Q: The target is a polymerase nucleotidyl transferase domain-containing protein: MLDLTPRQKAEVCAIVDAHLGRSRVRVFGSRAQRRAKPFSDLDLLVLGAPLGAALRGTLEEAFDESDLPFRVDIAEAALLSPAFRAAIEPQALPLG

The starting nanobody is: QVKLEESGGGSVQAGGSLRLSCAASGHIYSGDAWGWFRQVPGKEREGVARISTGSGSTWYADSVRDRFTISQDNAKNTVYLQMNSLKLEDTAIYYCTLILSKSSPGADPEFVWGQGTQVTVSS

A model of the two together, with the target as the first chain:
């Protein structure tokens, strides 16, 4: 149901599993709503405890150097306002 | 708003090369990205190449990988597409785009588009 090709999903999953585990990650935004354009961001919601600067930087670098055509935007649920979390969490989809 | 102007299109024989340029009027931020798309009449616009303005990381569509090179000159607010070993299939209108960084998670990215430049590859 995510607006990702099988190859794109596999690459995202490989990066997430290498550093975090996909059970901690949800997709929101245009790719979860199946209205993405080719270069639309992939919006990831990280559940649970904050990542910390080192892990967040490692994830950002891994995605930036990947073979994905789009930016991966990481939002940490622990750092979002309660109002914003309430708006996106019900619509967020598991990575798979 | 930022405006984009493409140049460098034209006609070339198969196997030849062309270099497209696209200059922006206005400020470009490190969170932005440049993109090149192309469109054959009657088909959907397809992504060709992308470069992150800050990191310089690149992406290429499989159909052009190893033949096309995207590059940028931040001092000139300009992106380039070097197209080598051109094939008949590369004939299209080529569009540059600036993909603007967004201010909030989950927002749709905003695209600024050029007017397009025709590339024609003949045998």
């Amino acid at each position: 149901m995510l607006d990702l090709t099988p190859r794109q999903k596999a690459e995202v999953c490989a990066i997430v599993d290498a550093h975090l585990g996909r059970s901690r990650v949800r997709v929101f935004g245009s790719r979860a709503q199946r209205r993405a354009k080719p270069f639309s961001d992939l919006d990831l919601l990280v559940l649970g405890a904050p990542l910390g600067a080192a892990l967040r930087g490692t994830l950002e670098e891994a995605f930036d150097e990947s073979d994905l055509p789009f930016r991966v935007d990481i939002a940490e649920a622990a750092l979002l306002s309660p109002a914003f979390r309430a708006a996106i969490e019900p619509q967020a989809l598991p990575l798979g | 708003q930022v405006k984009l102007e493409e140049s460098g299109g034209g006609s070339v024989q198969a196997g030849g090369s062309l270099r497209l340029s696209c200059a922006a009027s206005g400020h470009i931020y490190s969170g932005d990205a440049w993109g090149w798309f192309r469109q054959v009449p009657g088909k959907e616009r397809e992504g060709v190449a992308r470069i992150s303005t800050g990191s310089g990381s690149t992406w290429y569509a499989d159909s052009v990988r190893d033949r096309f090179t995207i590059s940028q000159d931040n001092a000139k607010n300009t992106v380039y597409l070097q197209m080598n070993s051109l094939k008949l299939e590369d004939t299209a209108i080529y569009y540059c785009t600036l993909i603007l960084s967004k201010s909030s998670p989950g927002a749709d990215p905003e695209f600024v588009w050029g007017q397009g430049t025709q590339v024609t590859v003949s045998s």

A: All structures and outcomes here are computed predictions, untested by experiment.

Q: What does W59F/D108Q do to the binder?

A: It brings a large predicted loss. In the starting design, our reference, CDR2's Trp59 rests against target Phe39, Asp67, Leu68 and Pro69, while CDR3's Asp108 forms a salt bridge with target Arg35. The mutant cannot be placed reliably; the smaller ring or missing charge could be responsible.

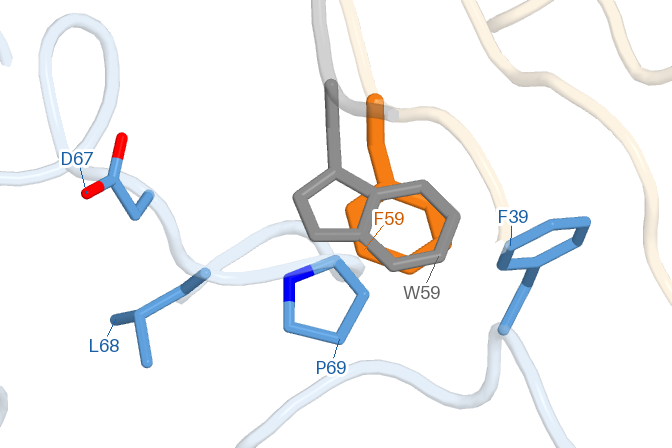
W59F near target Phe39, Asp67, Leu68 and Pro69, with the old side chain gray, the new orange and target residues blue. Dashes in these pictures mark polar contacts in a single prediction; only those that persist from model to model count as bonds in the text.

Q: And S30N/G31P, in CDR1?

A: This is a better predicted binder and becomes the reference. Gly31 only grazes target Arg71, and neither new residue makes a steady contact. Binder Asp32 moves near the like-charged target Asp41, and binder Lys102 and Pro109 lose some packing, so the contacts don't explain the gain.

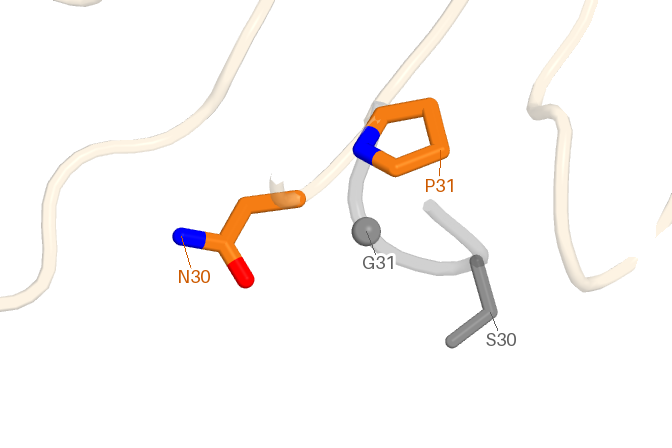
S30N/G31P, with the old binder laid onto the new pose and no target residue close enough to draw.

Q: What about G35M/R50P?

A: The modelled interaction gets much weaker, leaving no dependable pose. CDR1's Gly35 brushes target Phe39, and CDR2's Arg50 lies against target Phe39 and Phe70. Methionine may crowd this patch, or proline may distort the backbone.

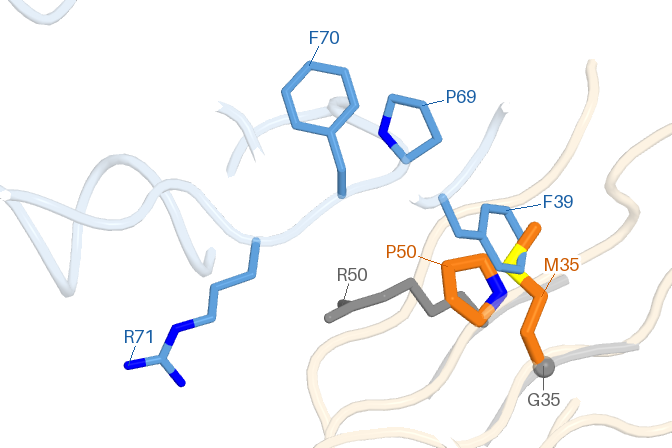
G35M/R50P laid onto the earlier pose, beside target Phe39, Pro69, Phe70 and Arg71.

Q: How does G106K/A107Y fare in CDR3?

A: It is predicted to bind far more weakly. Gly106 skims target Phe28, Gly29 and Asp43, and Ala107 skims target Asp41. The mutant's placement is uncertain, but there may be little room for bulky side chains here.

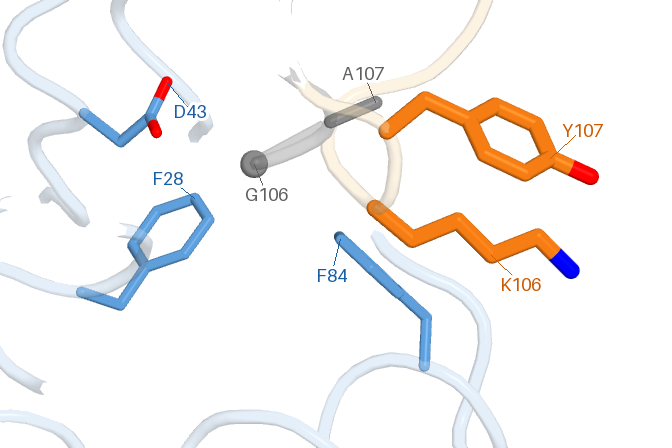
G106K/A107Y beside target Phe28, Asp43 and Phe84.

Q: And S104A/F111L, in the same loop?

A: That is expected to hurt. Position 104 has no steady contact either way, while leucine loses Phe111's packing against target Phe39. An aromatic ring may suit that neighbor better. New contacts elsewhere, including a hydrogen bond from binder Asp108 to target Ser30, apparently don't compensate.

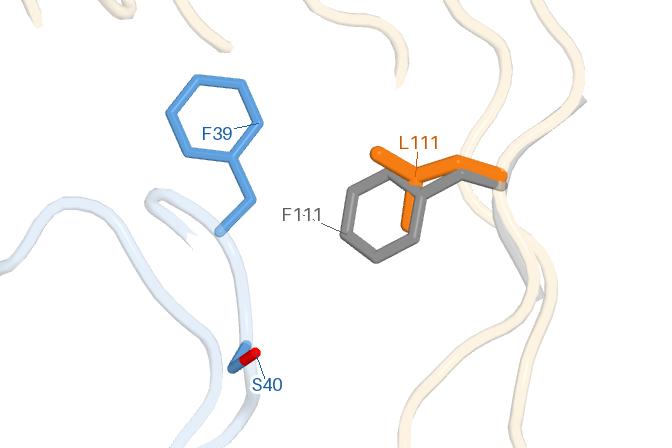
F111L beside target Phe39 and Ser40.

Q: What happens with D32G/P109G?

A: It is a poorer predicted binder. Removing CDR1's Asp32 takes a negative charge away from target Asp41 but sacrifices a salt bridge to target Arg71. Pro109's packing against target Asp41 also goes, and the glycines may loosen both loops.

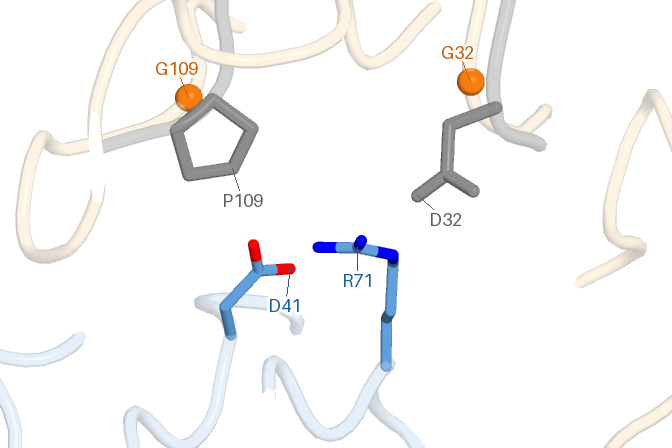
D32G/P109G beside target Asp41 and Arg71.

Q: How about G106N/D108N?

A: The predicted loss is large, and no reliable pose emerges. Asparagine adds bulk where Gly106 approaches target Phe28, Gly29 and Asp43, and at 108 it removes the charge that pairs with target Arg35. Either could matter.

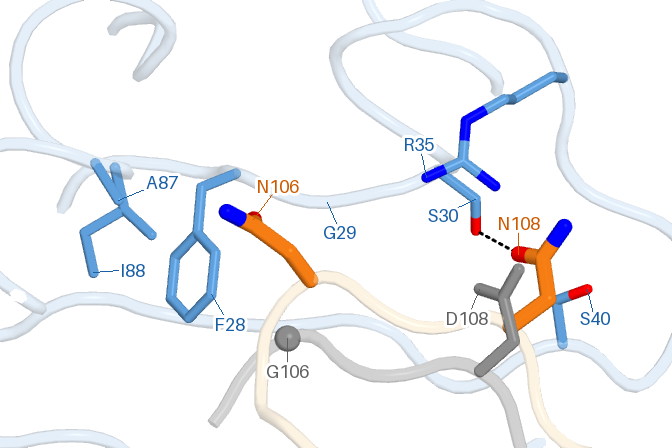
G106N/D108N near target Phe28, Gly29, Ser30 and Arg35.

Q: What does A107G/P109N do?

A: The modelled interaction gets much stronger, making this the reference. Where Pro109 only leans on target Asp41, Asn109 also hydrogen-bonds to its side chain and backbone. Position 107 shifts its light touch from target Asp41 to Asp43, and binder Lys102 and Phe111 gain packing against target Asp41 and Lys37, respectively. An amide donor plausibly suits this acidic spot, though neither mutation is isolated.

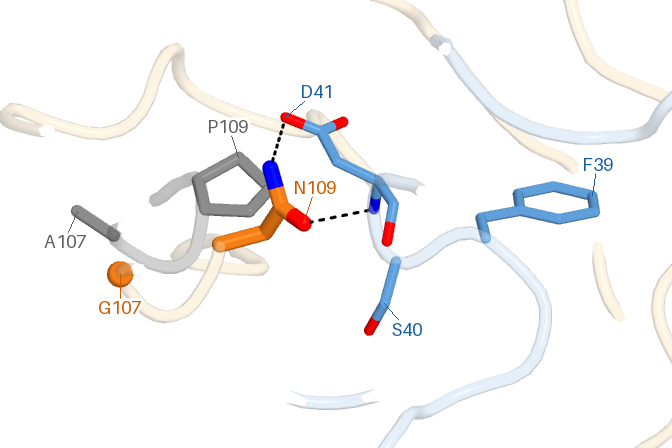
A107G/P109N beside target Phe39, Ser40 and Asp41.

Q: And P105L/D108N?

A: It is expected to hurt badly. Leu105 keeps proline's contacts with target Phe28 and Phe84 and adds Ala75. Asn108 trades the salt bridge for hydrogen bonds to target Ser40 and the Arg35 backbone. Binder Gly106 also loses the backbone hydrogen bond it makes to target Asp43 in the reference. Both charge and loop shape may count.

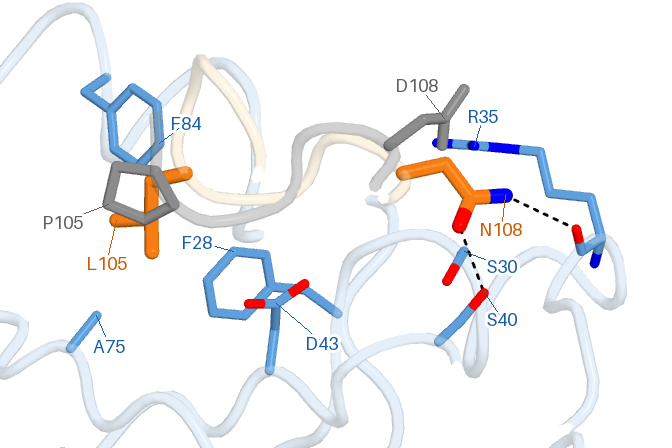
P105L/D108N near target Phe28, Arg35, Ser40 and Phe84.

Q: What comes of G106R/D108W?

A: A far poorer predicted binder, with no trustworthy placement. Arginine may disrupt the close approach of Gly106's backbone to target Asp43, and tryptophan cannot replace Asp108's charge pairing with target Arg35.

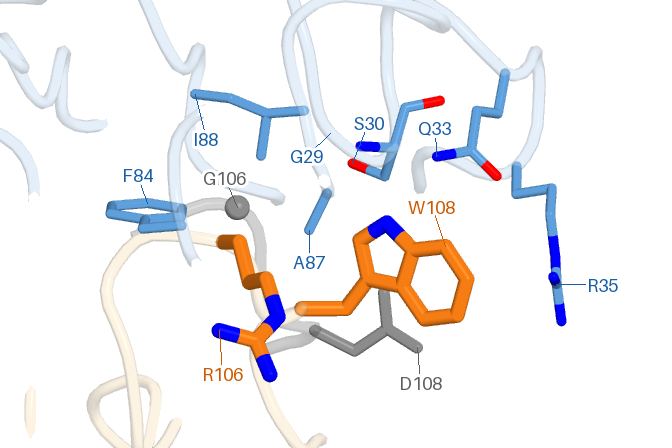
G106R/D108W near target Gly29, Ser30, Arg35 and Phe84.

Q: How does L100K/S101D fare?

A: It is predicted to bind much more weakly. Neither original CDR3 residue steadily touches the target, nor does Lys100. Asp101 gains a salt bridge to target Arg71 but sits near target Asp41. Meanwhile, binder Asp32 loses its own bridge to that arginine, and framework Phe37 leaves target Pro38. The new charge may simply displace an existing pairing.

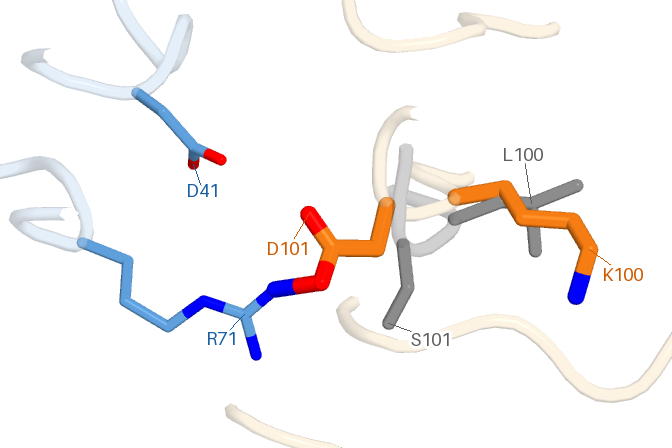
L100K/S101D beside target Asp41 and Arg71.

Q: How does P105D/N109G compare?

A: It is a much poorer predicted binder, with no reliable placement. Aspartate puts a charge where Pro105 meets the rings of target Phe28 and Phe84, and glycine removes the amide that bonds to target Asp41. Either could be costly.

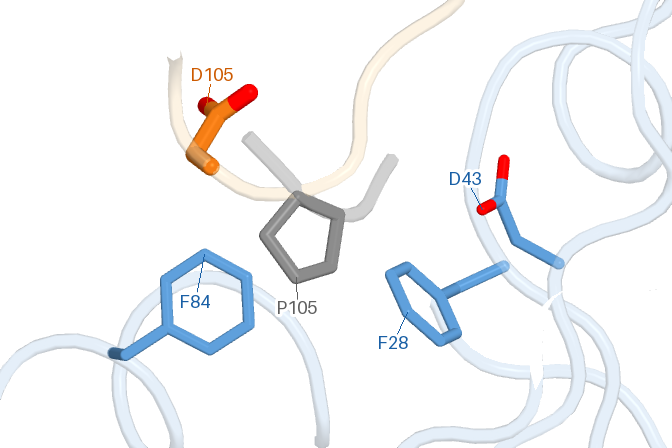
P105D laid onto the earlier pose, beside target Phe28, Asp43 and Phe84.

Q: What about D32Q/S104Y?

A: That is a predicted gain and becomes the reference. Gln32 gives up the salt bridge but still rests against target Arg71, and a hydrogen bond to target Asp41 replaces the like-charge encounter. Tyr104 reaches target Phe84, where serine has no steady contact. Relieved repulsion, aromatic packing or both could explain it.

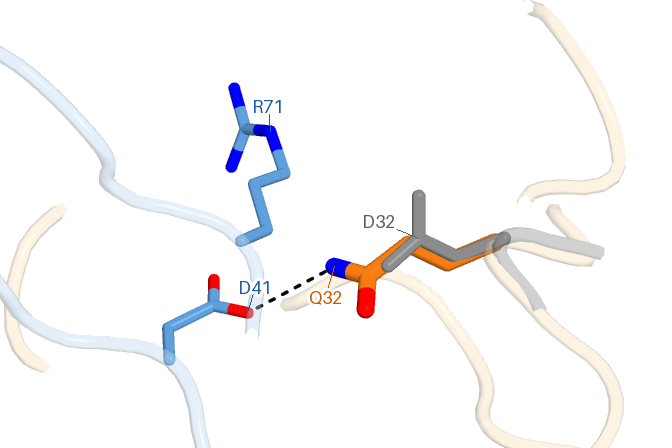
D32Q beside target Asp41 and Arg71.

Q: And S57K/N109Y?

A: The modelled interaction gets far weaker, and the pose becomes uncertain. CDR2's Ser57 hydrogen-bonds to target Asp64, as Asn109 does to target Asp41. Larger side chains may not fit these sites, even though lysine's charge complements aspartate.

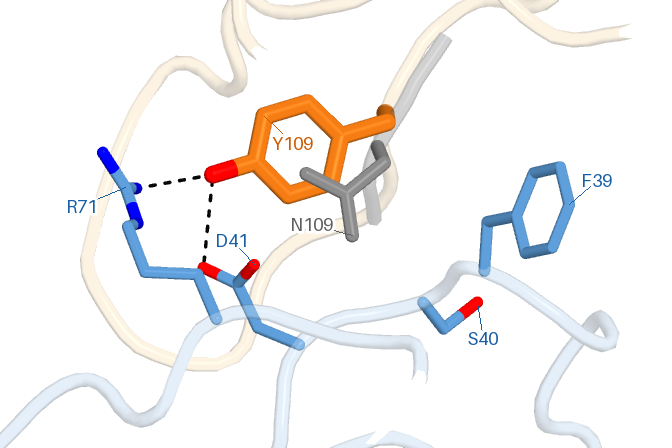
N109Y beside target Phe39, Ser40, Asp41 and Arg71.

Q: What does D108P/F111L do?

A: It brings a large predicted loss. Asp108's salt bridge to target Arg35 disappears, as does Phe111's packing against target Lys37 and Phe39. Neither replacement makes a steady contact, so both may contribute.

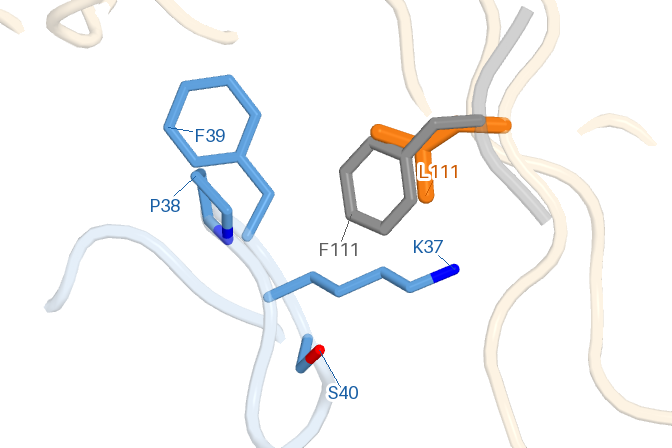
F111L beside target Lys37, Pro38, Phe39 and Ser40.

Q: And G107A/N109Q?

A: Predicted binding is about unchanged, so the reference stays. Ala107 loses glycine's faint contact with target Asp43, while Gln109 preserves asparagine's hydrogen bonds and packing with target Asp41. The amide seems to matter more than its reach.

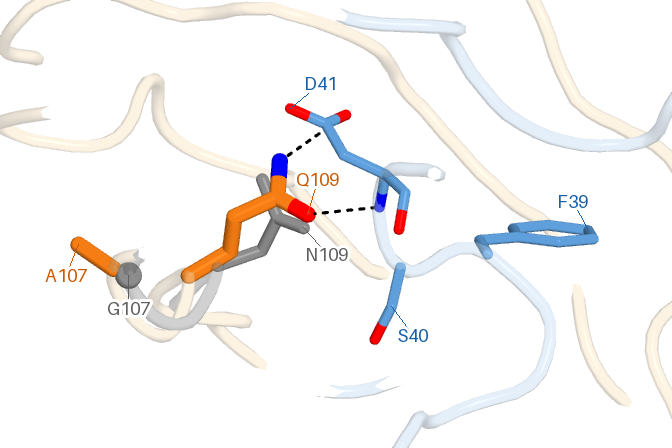
G107A/N109Q beside target Phe39, Ser40 and Asp41.

Q: Which design is best overall?

A: The one carrying S30N/G31P, A107G/P109N and D32Q/S104Y, which has a confidently modelled interface and is predicted to bind far more tightly than the start: QVKLEESGGGSVQAGGSLRLSCAASGHIYNPQAWGWFRQVPGKEREGVARISTGSGSTWYADSVRDRFTISQDNAKNTVYLQMNSLKLEDTAIYYCTLILSKSYPGGDNEFVWGQGTQVTVSS

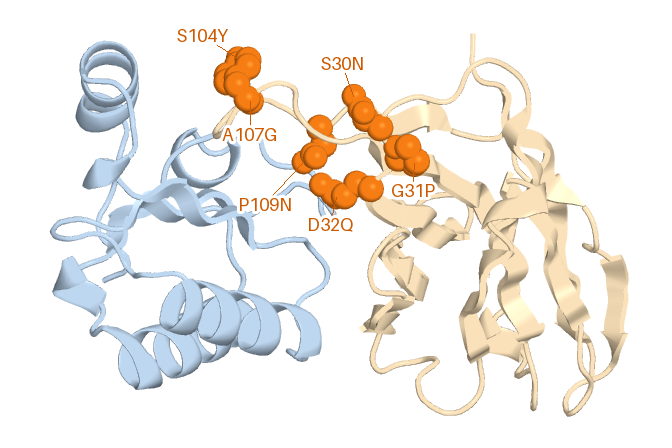
The final complex, with the target pale blue, the binder pale orange and side chains that differ from the start as orange spheres.

Q: What does this target want from a binder?

A: The predictions favor surrounding target Phe39 with binder Phe37, Arg50, Trp59, Ile99 and Phe111. The target's acidic patch of Asp41, Asp43 and Asp73 suits a positive Lys102, neutral amides at 32 and 109, and Gly106's backbone. Binder Pro105 covers target Phe28 and, with Tyr104, target Phe84. Binder Ser55 and Ser57 hydrogen-bond to target Asp64, while binder Asp108, Asp62 and Arg65 pair with target Arg35, Arg7 and Asp67, respectively.

Because the mutations come in pairs, individual blame is uncertain. Still, the predictions disfavor bulk at binder position 106, losing the negative charge at 108, replacing Pro105 or Phe111, and placing acids beside target Asp41.